Refining an antibody Fv against a carrier domain

The target is a carrier domain-containing protein from a bacterium of the PVC group, and the sequence used here may be just one domain of it. The site is a patch of helices and connecting loops where hydrophobic side chains lie beside a run of acidic ones.

Target: MTQQEIIEKLRTMMRKSSQAQVNWDSVNADSAIASLGFDSLSILDLVYDIQQEFGFEFEAEELVGVKTVGQLATFLEKKQK

Starting design: VH: QVQLVQSGAEVKKPGASVKVSCKASGYTLTNYYIHWVRQAPGQGLEYMGWIYPNSGRTNYAQKFQGRVTMTRDTSISTVYMEVRRLRSDDTAVYYCATGSLYLDVWGQGTLVTVSS VL: DIVMTQSPSSLSASVGDRVTITCRASQNIDYYLHWYQHEPGKAPKLLIYAAIRLQGGVTSRFSGSGSGTDFTLTISTLQPEDFATYYCLQFLYSPRTFGGGTKVDIK

Computed backbone of the complex, before any changes:
Amino acid sequence: MTQQEIIEKLRTMMRKSSQAQVNWDSVNADSAIASLGFDSLSILDLVYDIQQEFGFEFEAEELVGVKTVGQLATFLEKKQK
Amino acid sequence: QVQLVQSGAEVKKPGASVKVSCKASGYTLTNYYIHWVRQAPGQGLEYMGWIYPNSGRTNYAQKFQGRVTMTRDTSISTVYMEVRRLRSDDTAVYYCATGSLYLDVWGQGTLVTVSS
Amino acid sequence: DIVMTQSPSSLSASVGDRVTITCRASQNIDYYLHWYQHEPGKAPKLLIYAAIRLQGGVTSRFSGSGSGTDFTLTISTLQPEDFATYYCLQFLYSPRTFGGGTKVDIK
Repeated sequence: MTQQEIIEKLRTMMRKSSQAQVNWDSVNADSAIASLGFDSLSILDLVYDIQQEFGFEFEAEELVGVKTVGQLATFLEKKQK
Repeated sequence: QVQLVQSGAEVKKPGASVKVSCKASGYTLTNYYIHWVRQAPGQGLEYMGWIYPNSGRTNYAQKFQGRVTMTRDTSISTVYMEVRRLRSDDTAVYYCATGSLYLDVWGQGTLVTVSS
Repeated sequence: DIVMTQSPSSLSASVGDRVTITCRASQNIDYYLHWYQHEPGKAPKLLIYAAIRLQGGVTSRFSGSGSGTDFTLTISTLQPEDFATYYCLQFLYSPRTFGGGTKVDIK
């Protein structure tokens, strides 16, 4: 999957699980994950959902410093090889 | 449903090596980290490290660096954990585990006894 | 390595008692902590994930609380089957590290 395809998939997953009032059509690579209604606990739920949807796992430490949708998509793109 | 089945108990002498297998069923082995944890008699659980079977990448806790090697054979959905230059304090039950961040799926454990 | 300090190392309690067990992390680990139940001869069993979430199939007598550096596992009404050793596990920093364990004996 390309980075843009990953971002689109993430948007769908985040929309499903977020409680926040967000214009989901405007979410892009620069959007901060925290601004989409995810705190440190709900990010763990999202990570679990990502692992199930993409079919691979990663350690929590690998996501330290990942703060935007684009950074997360880049990380996931690298995991796919 | 996901299951991990480990190889049977082993008795070894000091200086030998042991290789414990962990066979996965009910999911695609290559996509999930397999973690190894041991418990020596009368001791707590001790984390050893992981292997990512897709790439074969490993990460070992520093205590085990240099003596432990984890490998995989994805054609039979199996990972291996080998401890070399065994000492008496390597006597333990060794577990493999998976389940993403949670480690909620565990093998049954493999007793390795190291005695002279 | 992150040191997980678990207290007490052992305790004895009667059926029906409320039991609390604590873990303290040497650094902030946010919610990145699990609680396991372990009986010798069996595989460890996940009880609480992400510090506060009850694992599916686990009795609601177990609950977890805390974040950051201080965490608590609570058994609201101790039952005979709760005789075991309990471990916390941090999973934010590599390597993952267990607490030293708390052995719960039933009087």

Binder residues are marked HC for the heavy chain or LC for the light chain, and unmarked residues belong to the target. Numbering is sequential along each chain and follows no antibody scheme. Every structure and binding outcome here is computed, and none has been measured.

In the starting model, the heavy chain lies along the target's loop from Gly55 to Glu59, with CDR-H3 reaching Val47, Tyr48 and Gln51 on the adjacent helix. The light chain covers Ser40, Leu41, Leu44 and Asp45, and its CDR-L3 meets Glu59, Ala60 and Glu61. This design is the current lead at the outset, and each step is made on, and compared with, the lead at that point.

The first step changes HC Tyr32 to Val and HC Arg57 to Lys, and predicted binding is essentially unchanged. In CDR-H1, valine rests against Glu57 as the tyrosine does, so that contact seems not to need a ring. In CDR-H2, the arginine sits near the like charge of Lys79, whereas the lysine makes no lasting contact. Any relief may be offset by the loss of hydrogen bonds from HC Tyr33 to Lys79 and from HC Ser100 to Glu57. Neither change is kept.

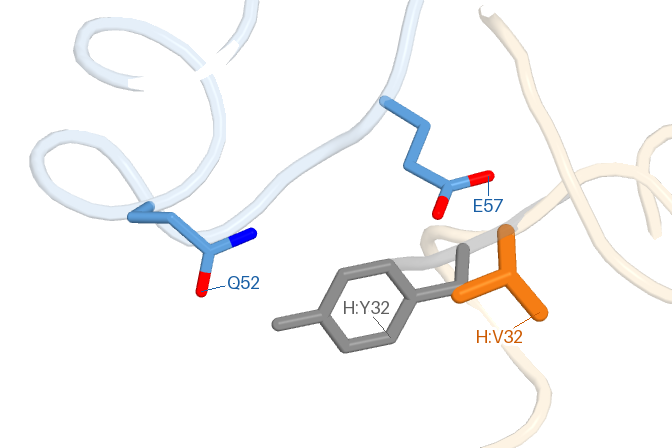
HC Tyr32 to Val near Gln52 and Glu57, with the old side chain gray, the new one orange and the target's residues blue. Each close-up shows one of several predicted models, with close polar atoms joined by dashes; the description keeps to bonds found in a majority of the models.

Changing HC Tyr32 to His together with LC Tyr31 to His also leaves predicted binding about level. The heavy-chain histidine keeps the packing on Glu57 and adds a hydrogen bond to it, but HC Tyr33 loses its backbone bond to the same residue, which may cancel the benefit. In CDR-L1, the smaller ring still covers Leu41. The starting design remains the lead.

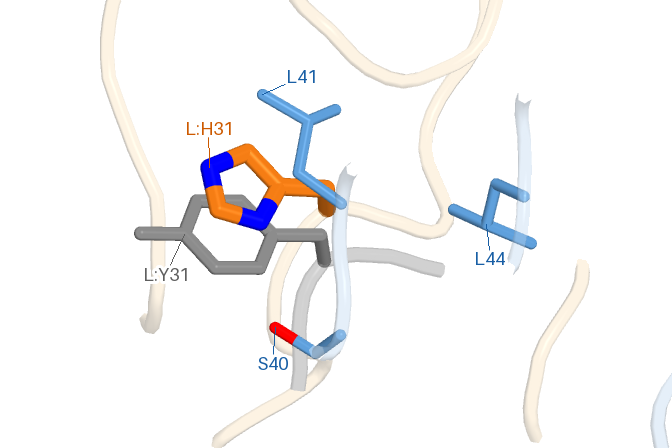
LC Tyr31 to His, shown with the target's Ser40, Leu41 and Leu44.

Next come HC Asn31 to Gly and LC Ile52 to Asp, which are predicted to impair binding. In the lead, the CDR-H1 asparagine lies against Gly55, hydrogen bonds to its backbone and pairs main chain to main chain with Glu57. The CDR-L2 isoleucine touches Leu41. The variant cannot be placed reliably, so any explanation is inference: glycine may loosen the loop, and aspartate puts a charge against a leucine on an already acidic surface. Both are discarded.

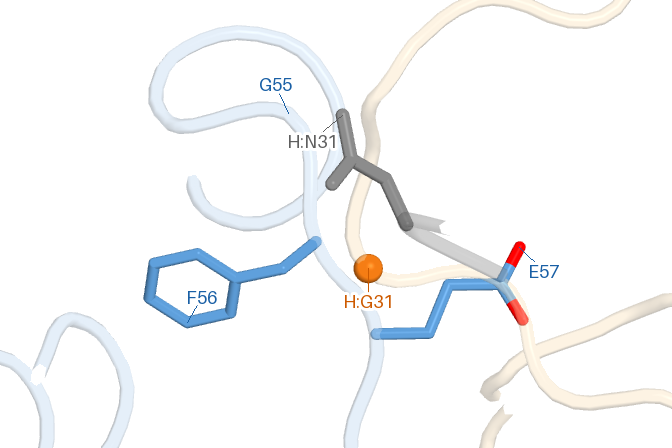
HC Asn31 to Gly, overlaid on the earlier design's pose beside Gly55, Phe56 and Glu57.

HC Leu101 to Arg with LC Asp30 to Gly gives a predicted loss, and the lead stands. The leucine, in CDR-H3, packs against Val47 and Glu59, while the CDR-L1 aspartate touches Ser40. Again no dependable complex emerges. Arginine might seem suited to an acidic target, but here it would probably have to bury its charge beside a valine. The glycine could contribute too.

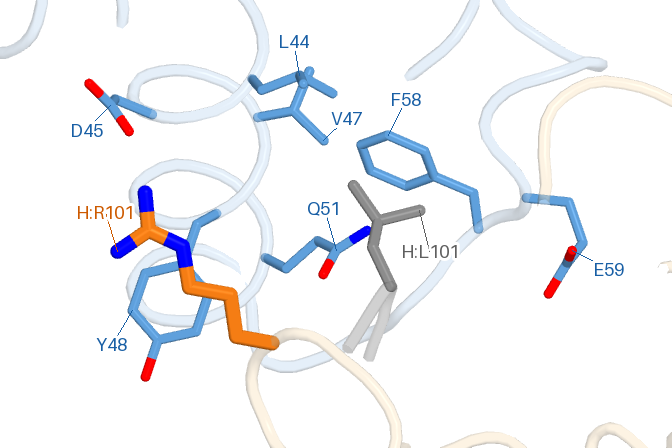
HC Leu101 to Arg, overlaid on the earlier design's pose among Leu44, Asp45, Val47, Tyr48, Gln51, Phe58 and Glu59.

The step combining HC Trp50 to Phe and LC Arg96 to Ser is predicted to diminish binding. Both original residues engage Glu59, the CDR-H2 tryptophan by packing and the CDR-L3 arginine through a salt bridge. The variant's placement is uncertain, but serine cannot balance the carboxylate's charge, and phenylalanine offers a smaller ring with no hydrogen bond donor. Glu59 is plausibly left poorly satisfied, and the pair is dropped.

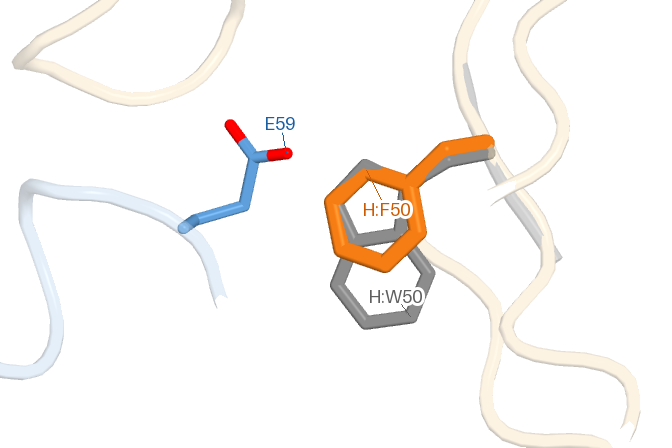
HC Trp50 to Phe, overlaid on the earlier design's pose next to Glu59.

LC Arg96 to Lys, made alone, is predicted to improve binding. Lysine preserves the salt bridge with Glu59, and HC Trp50 now hydrogen bonds to that glutamate as well. Further away, HC Leu101 shifts from Glu59 to Tyr48, LC Leu92 meets Ala60, and the bonds from HC Tyr33 to Lys79 and HC Ser100 to Glu57 disappear. Those same shifts bring no advantage in the first step, which points to the arrangement around Glu59. Perhaps the slimmer cation lets the carboxylate reach the indole. This variant becomes the current lead.

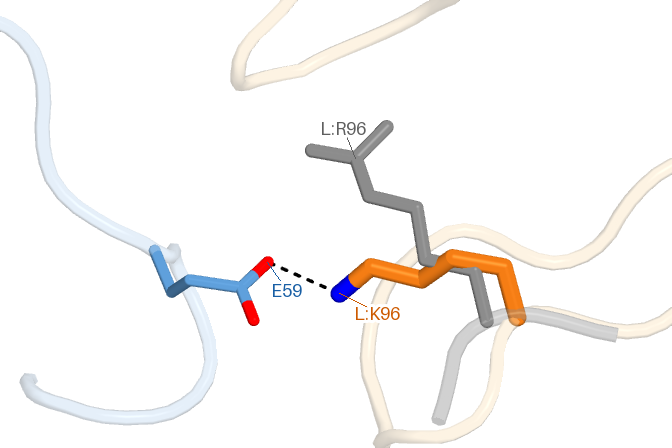
LC Arg96 to Lys, shown with the target's Glu59.

With LC Tyr31 to Met and LC Ala50 to Gln, the predicted loss is large. In the lead, the tyrosine lies over Ser40 and Leu41, and the CDR-L2 alanine sits against Leu44. The variant has no trustworthy binding geometry. A longer, polar glutamine may not fit where a methyl group meets a leucine, and methionine gives up a flat ring, but the two effects cannot be separated. Neither goes forward.

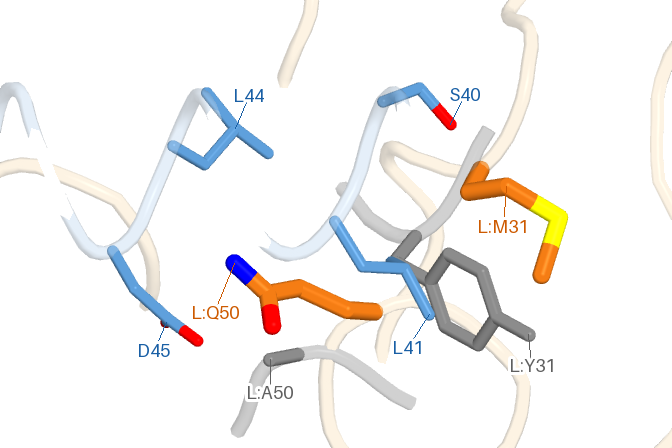
LC Tyr31 to Met and LC Ala50 to Gln, with Ser40, Leu41, Leu44 and Asp45 of the target.

LC Ile52 to Leu makes no appreciable difference to predicted binding. Isoleucine packs against Leu41, whereas its isomer only grazes it. The position apparently tolerates some variation in aliphatic shape, and the lead keeps its isoleucine.

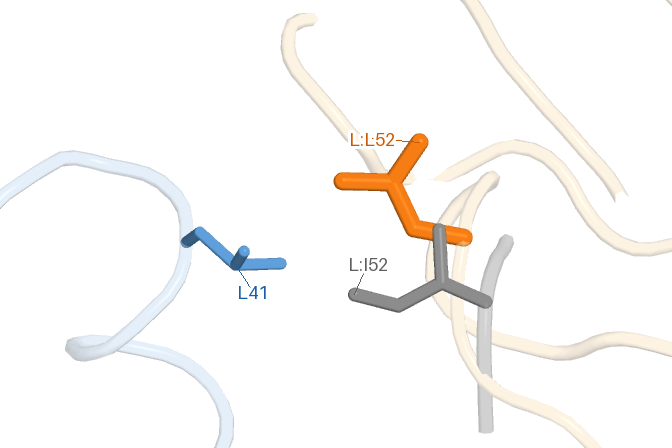
LC Ile52 to Leu beside the target's Leu41.

Changing HC Ser100 to Ile and LC Tyr93 to Lys is predicted to impair binding. The CDR-H3 serine hydrogen bonds to Gln51 and touches Glu57, and isoleucine trades this for packing against Tyr48, Gln51 and Gln52. In CDR-L3, the tyrosine rests on Glu61, which the lysine hardly reaches despite its opposite charge. LC Ser94 also loses a hydrogen bond to Glu61, and LC Leu92 leaves Ala60. The new packing seems a poor exchange for these interactions, and the lead is unchanged.

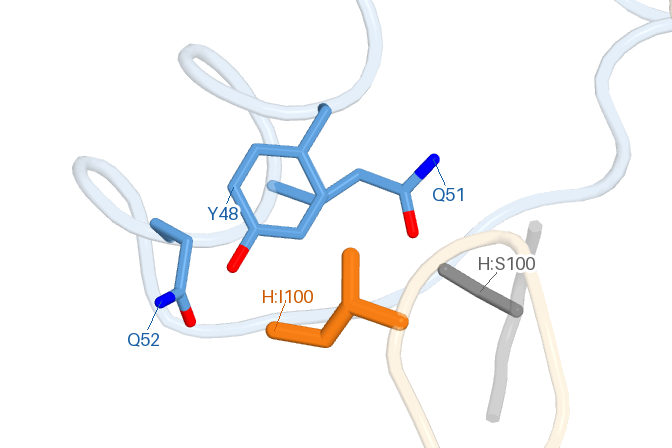
HC Ser100 to Ile near Tyr48, Gln51 and Gln52, with the old binder overlaid on the new pose.

On its own, LC Leu92 to Pro is predicted to diminish binding sharply. The leucine contacts Ala60, and in the starting model its main chain bonds to that of Glu61. No convincing complex is obtained with proline, which lacks an amide hydrogen and restricts the backbone. It likely distorts the part of CDR-L3 that faces the acidic stretch. Leucine stays.

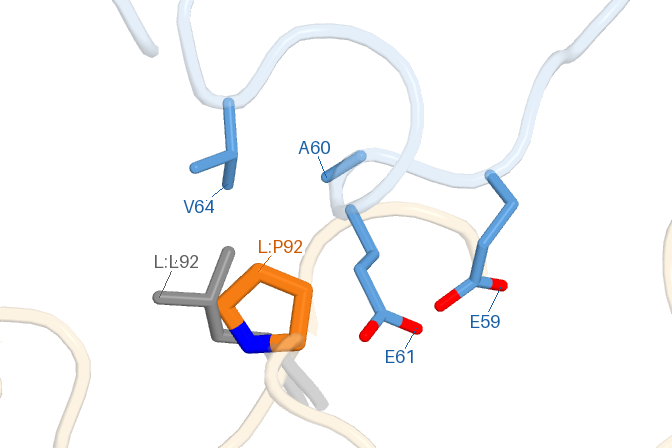
LC Leu92 to Pro, shown with Glu59, Ala60, Glu61 and Val64.

A predicted loss follows from HC Leu101 to Phe with LC Tyr31 to Arg. Phenylalanine keeps Val47 and reaches Leu44 and Ala60, but gives up the leucine's contact with Tyr48. Arginine holds on to Leu41 and loses Ser40. Although HC Tyr52 gains packing on Glu57, the bonds from HC Ser100 to Gln51 and LC Ser94 to Glu61 are lost, as is the contact of LC Asp30 with Ser40. Either larger replacement may be nudging the Fv off its polar partners, and both are set aside.

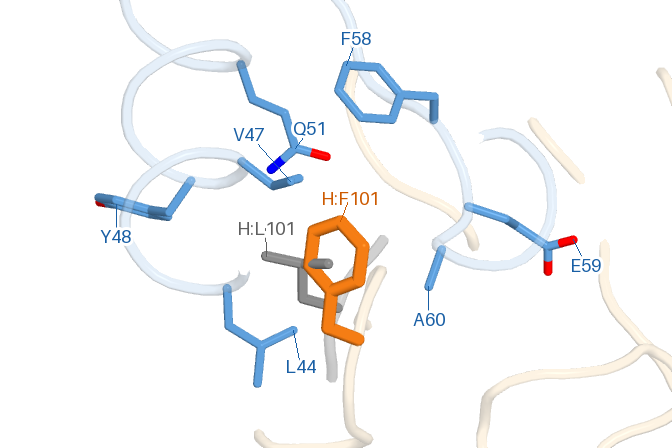
HC Leu101 to Phe amid Leu44, Val47, Tyr48, Gln51, Phe58, Glu59 and Ala60.

LC Tyr31 to His and LC Ile52 to Val together are predicted to boost binding. Histidine still covers Leu41 and turns the tyrosine's simple contact with Ser40 into a hydrogen bond. Valine maintains the packing on Leu41 with less bulk, and LC Tyr93 picks up Val64. The new bond is an appealing explanation, but the same histidine neither forms it nor brings a gain in its earlier pairing, so the credit belongs to the combination. Both changes join LC Lys96 in the current lead.

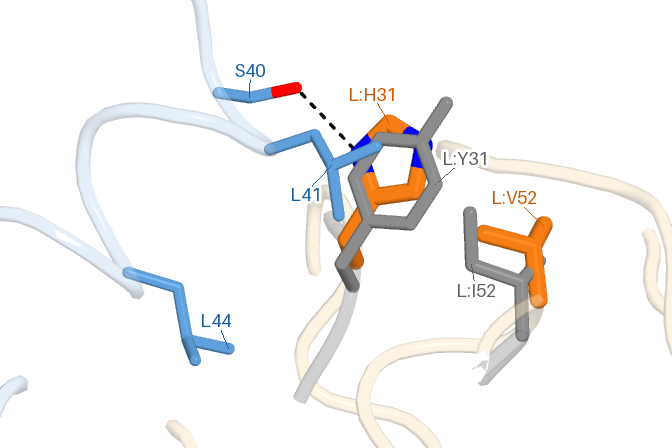
LC Tyr31 to His and LC Ile52 to Val around Ser40, Leu41 and Leu44.

HC Tyr33 to Asn, paired with LC Asp30 to Gly, is predicted to diminish binding. The CDR-H1 tyrosine spans Glu57, Phe58 and Glu59 and makes a backbone hydrogen bond to Glu57. Asparagine touches Glu57 and bonds to Glu59, but the broad coverage and the backbone bond are gone, and HC Trp50 loses its own bond to Glu59. Glycine, meanwhile, drops the contact with Ser40. Losing the ring is a plausible cause, though this glycine also appears in an earlier predicted loss and may share the blame. Neither is retained.

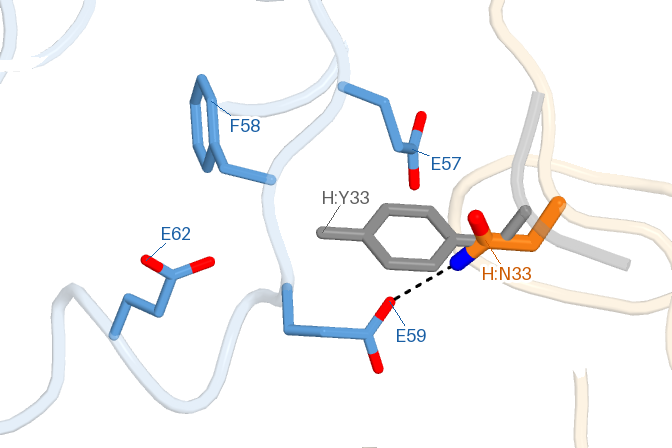
HC Tyr33 to Asn alongside Glu57, Phe58, Glu59 and Glu62.

HC Ser100 to Tyr with HC Leu101 to Pro produces a large predicted loss. The tyrosine goes well beyond the serine's reach, packing on Val47, Gln51 and Glu57 through Glu59 and hydrogen bonding to Gln51, Glu57 and Ala60. Proline keeps Tyr48 but loses the leucine's contact with Leu44, and LC Ser94 loses a bond to Glu59. The contacts alone do not explain so steep a drop, although strain in this short CDR-H3 is one possibility. The lead stays as it is.

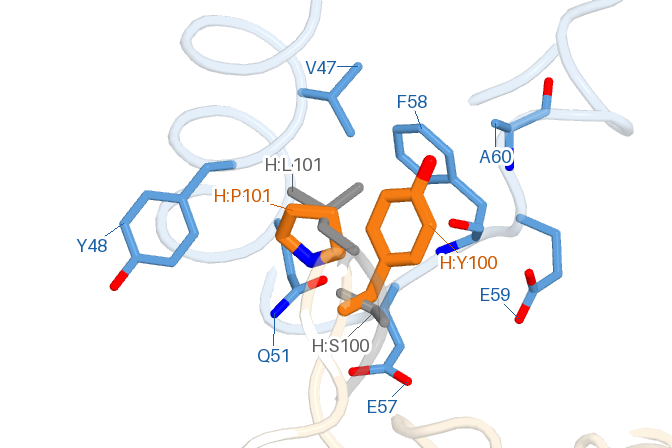
HC Ser100 to Tyr and HC Leu101 to Pro, with Val47, Tyr48, Gln51 and Glu57 through Ala60.

HC Tyr32 to Val with HC Asn54 to Gly is predicted to improve binding greatly. Valine packs on Glu57 as the tyrosine does, and CDR-H2 position 54 has no persistent target contact before or after. The gains lie with neighbors: HC Asn31 packs against Phe56 and regains its main-chain pairing with Glu57, while HC Tyr33 bonds to the backbone of Glu59. LC Tyr93 lets go of Val64. The smaller residues may allow the heavy-chain loops to settle closer to the target. Since this valine brings no gain in the first step and the glycine is never tried alone, neither can claim the effect. Both are kept.

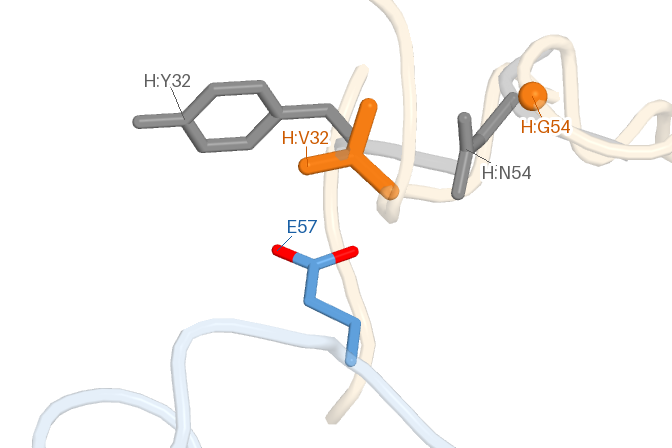
HC Tyr32 to Val, shown with the target's Glu57.

That variant is the best design of the run, with a confidently modelled interface and a large predicted gain over the start. It carries HC Val32, HC Gly54, LC His31, LC Val52 and LC Lys96.

Final design: VH: QVQLVQSGAEVKKPGASVKVSCKASGYTLTNVYIHWVRQAPGQGLEYMGWIYPGSGRTNYAQKFQGRVTMTRDTSISTVYMEVRRLRSDDTAVYYCATGSLYLDVWGQGTLVTVSS VL: DIVMTQSPSSLSASVGDRVTITCRASQNIDHYLHWYQHEPGKAPKLLIYAAVRLQGGVTSRFSGSGSGTDFTLTISTLQPEDFATYYCLQFLYSPKTFGGGTKVDIK

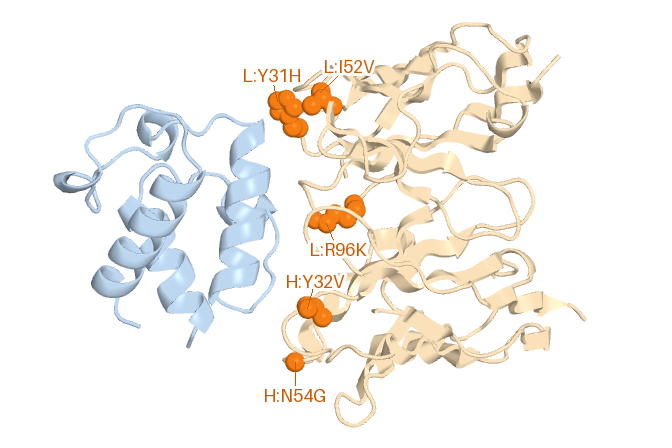
The whole final complex, with the target pale blue, the binder pale orange and the side chains that differ from the start as orange spheres.

The predictions favor a binder that surrounds Glu59 and follows the backbone on either side of it. That means a cation at LC 96, with lysine preferred to arginine, and an indole donor at HC 50. HC Asn31 and the ring of HC Tyr33 lie along Phe56 to Glu59, while LC Leu92, Tyr93 and Ser94 hold Ala60 and Glu61. Smaller residues at HC 32 and 54 are favored as a pair.

On the helix, the models prefer modest side chains: leucine at HC 101 against Leu44, Val47 and Tyr48, serine at HC 100 for Gln51, and alanine at LC 50. Around Ser40 and Leu41 they favor histidine at LC 31 together with valine at LC 52, while LC Arg53 pairs with Asp45 in both the starting and final designs.

The clearest thing to avoid is proline at LC 92. With the caution that they come from paired changes, the predictions also disfavor extra bulk or proline in CDR-H3, charges aimed at the hydrophobic patch, glycine at HC 31 or LC 30, and stripping Glu59 of its partners. Neither added positive charge nor added contact is enough by itself to bring a predicted gain on this acidic target.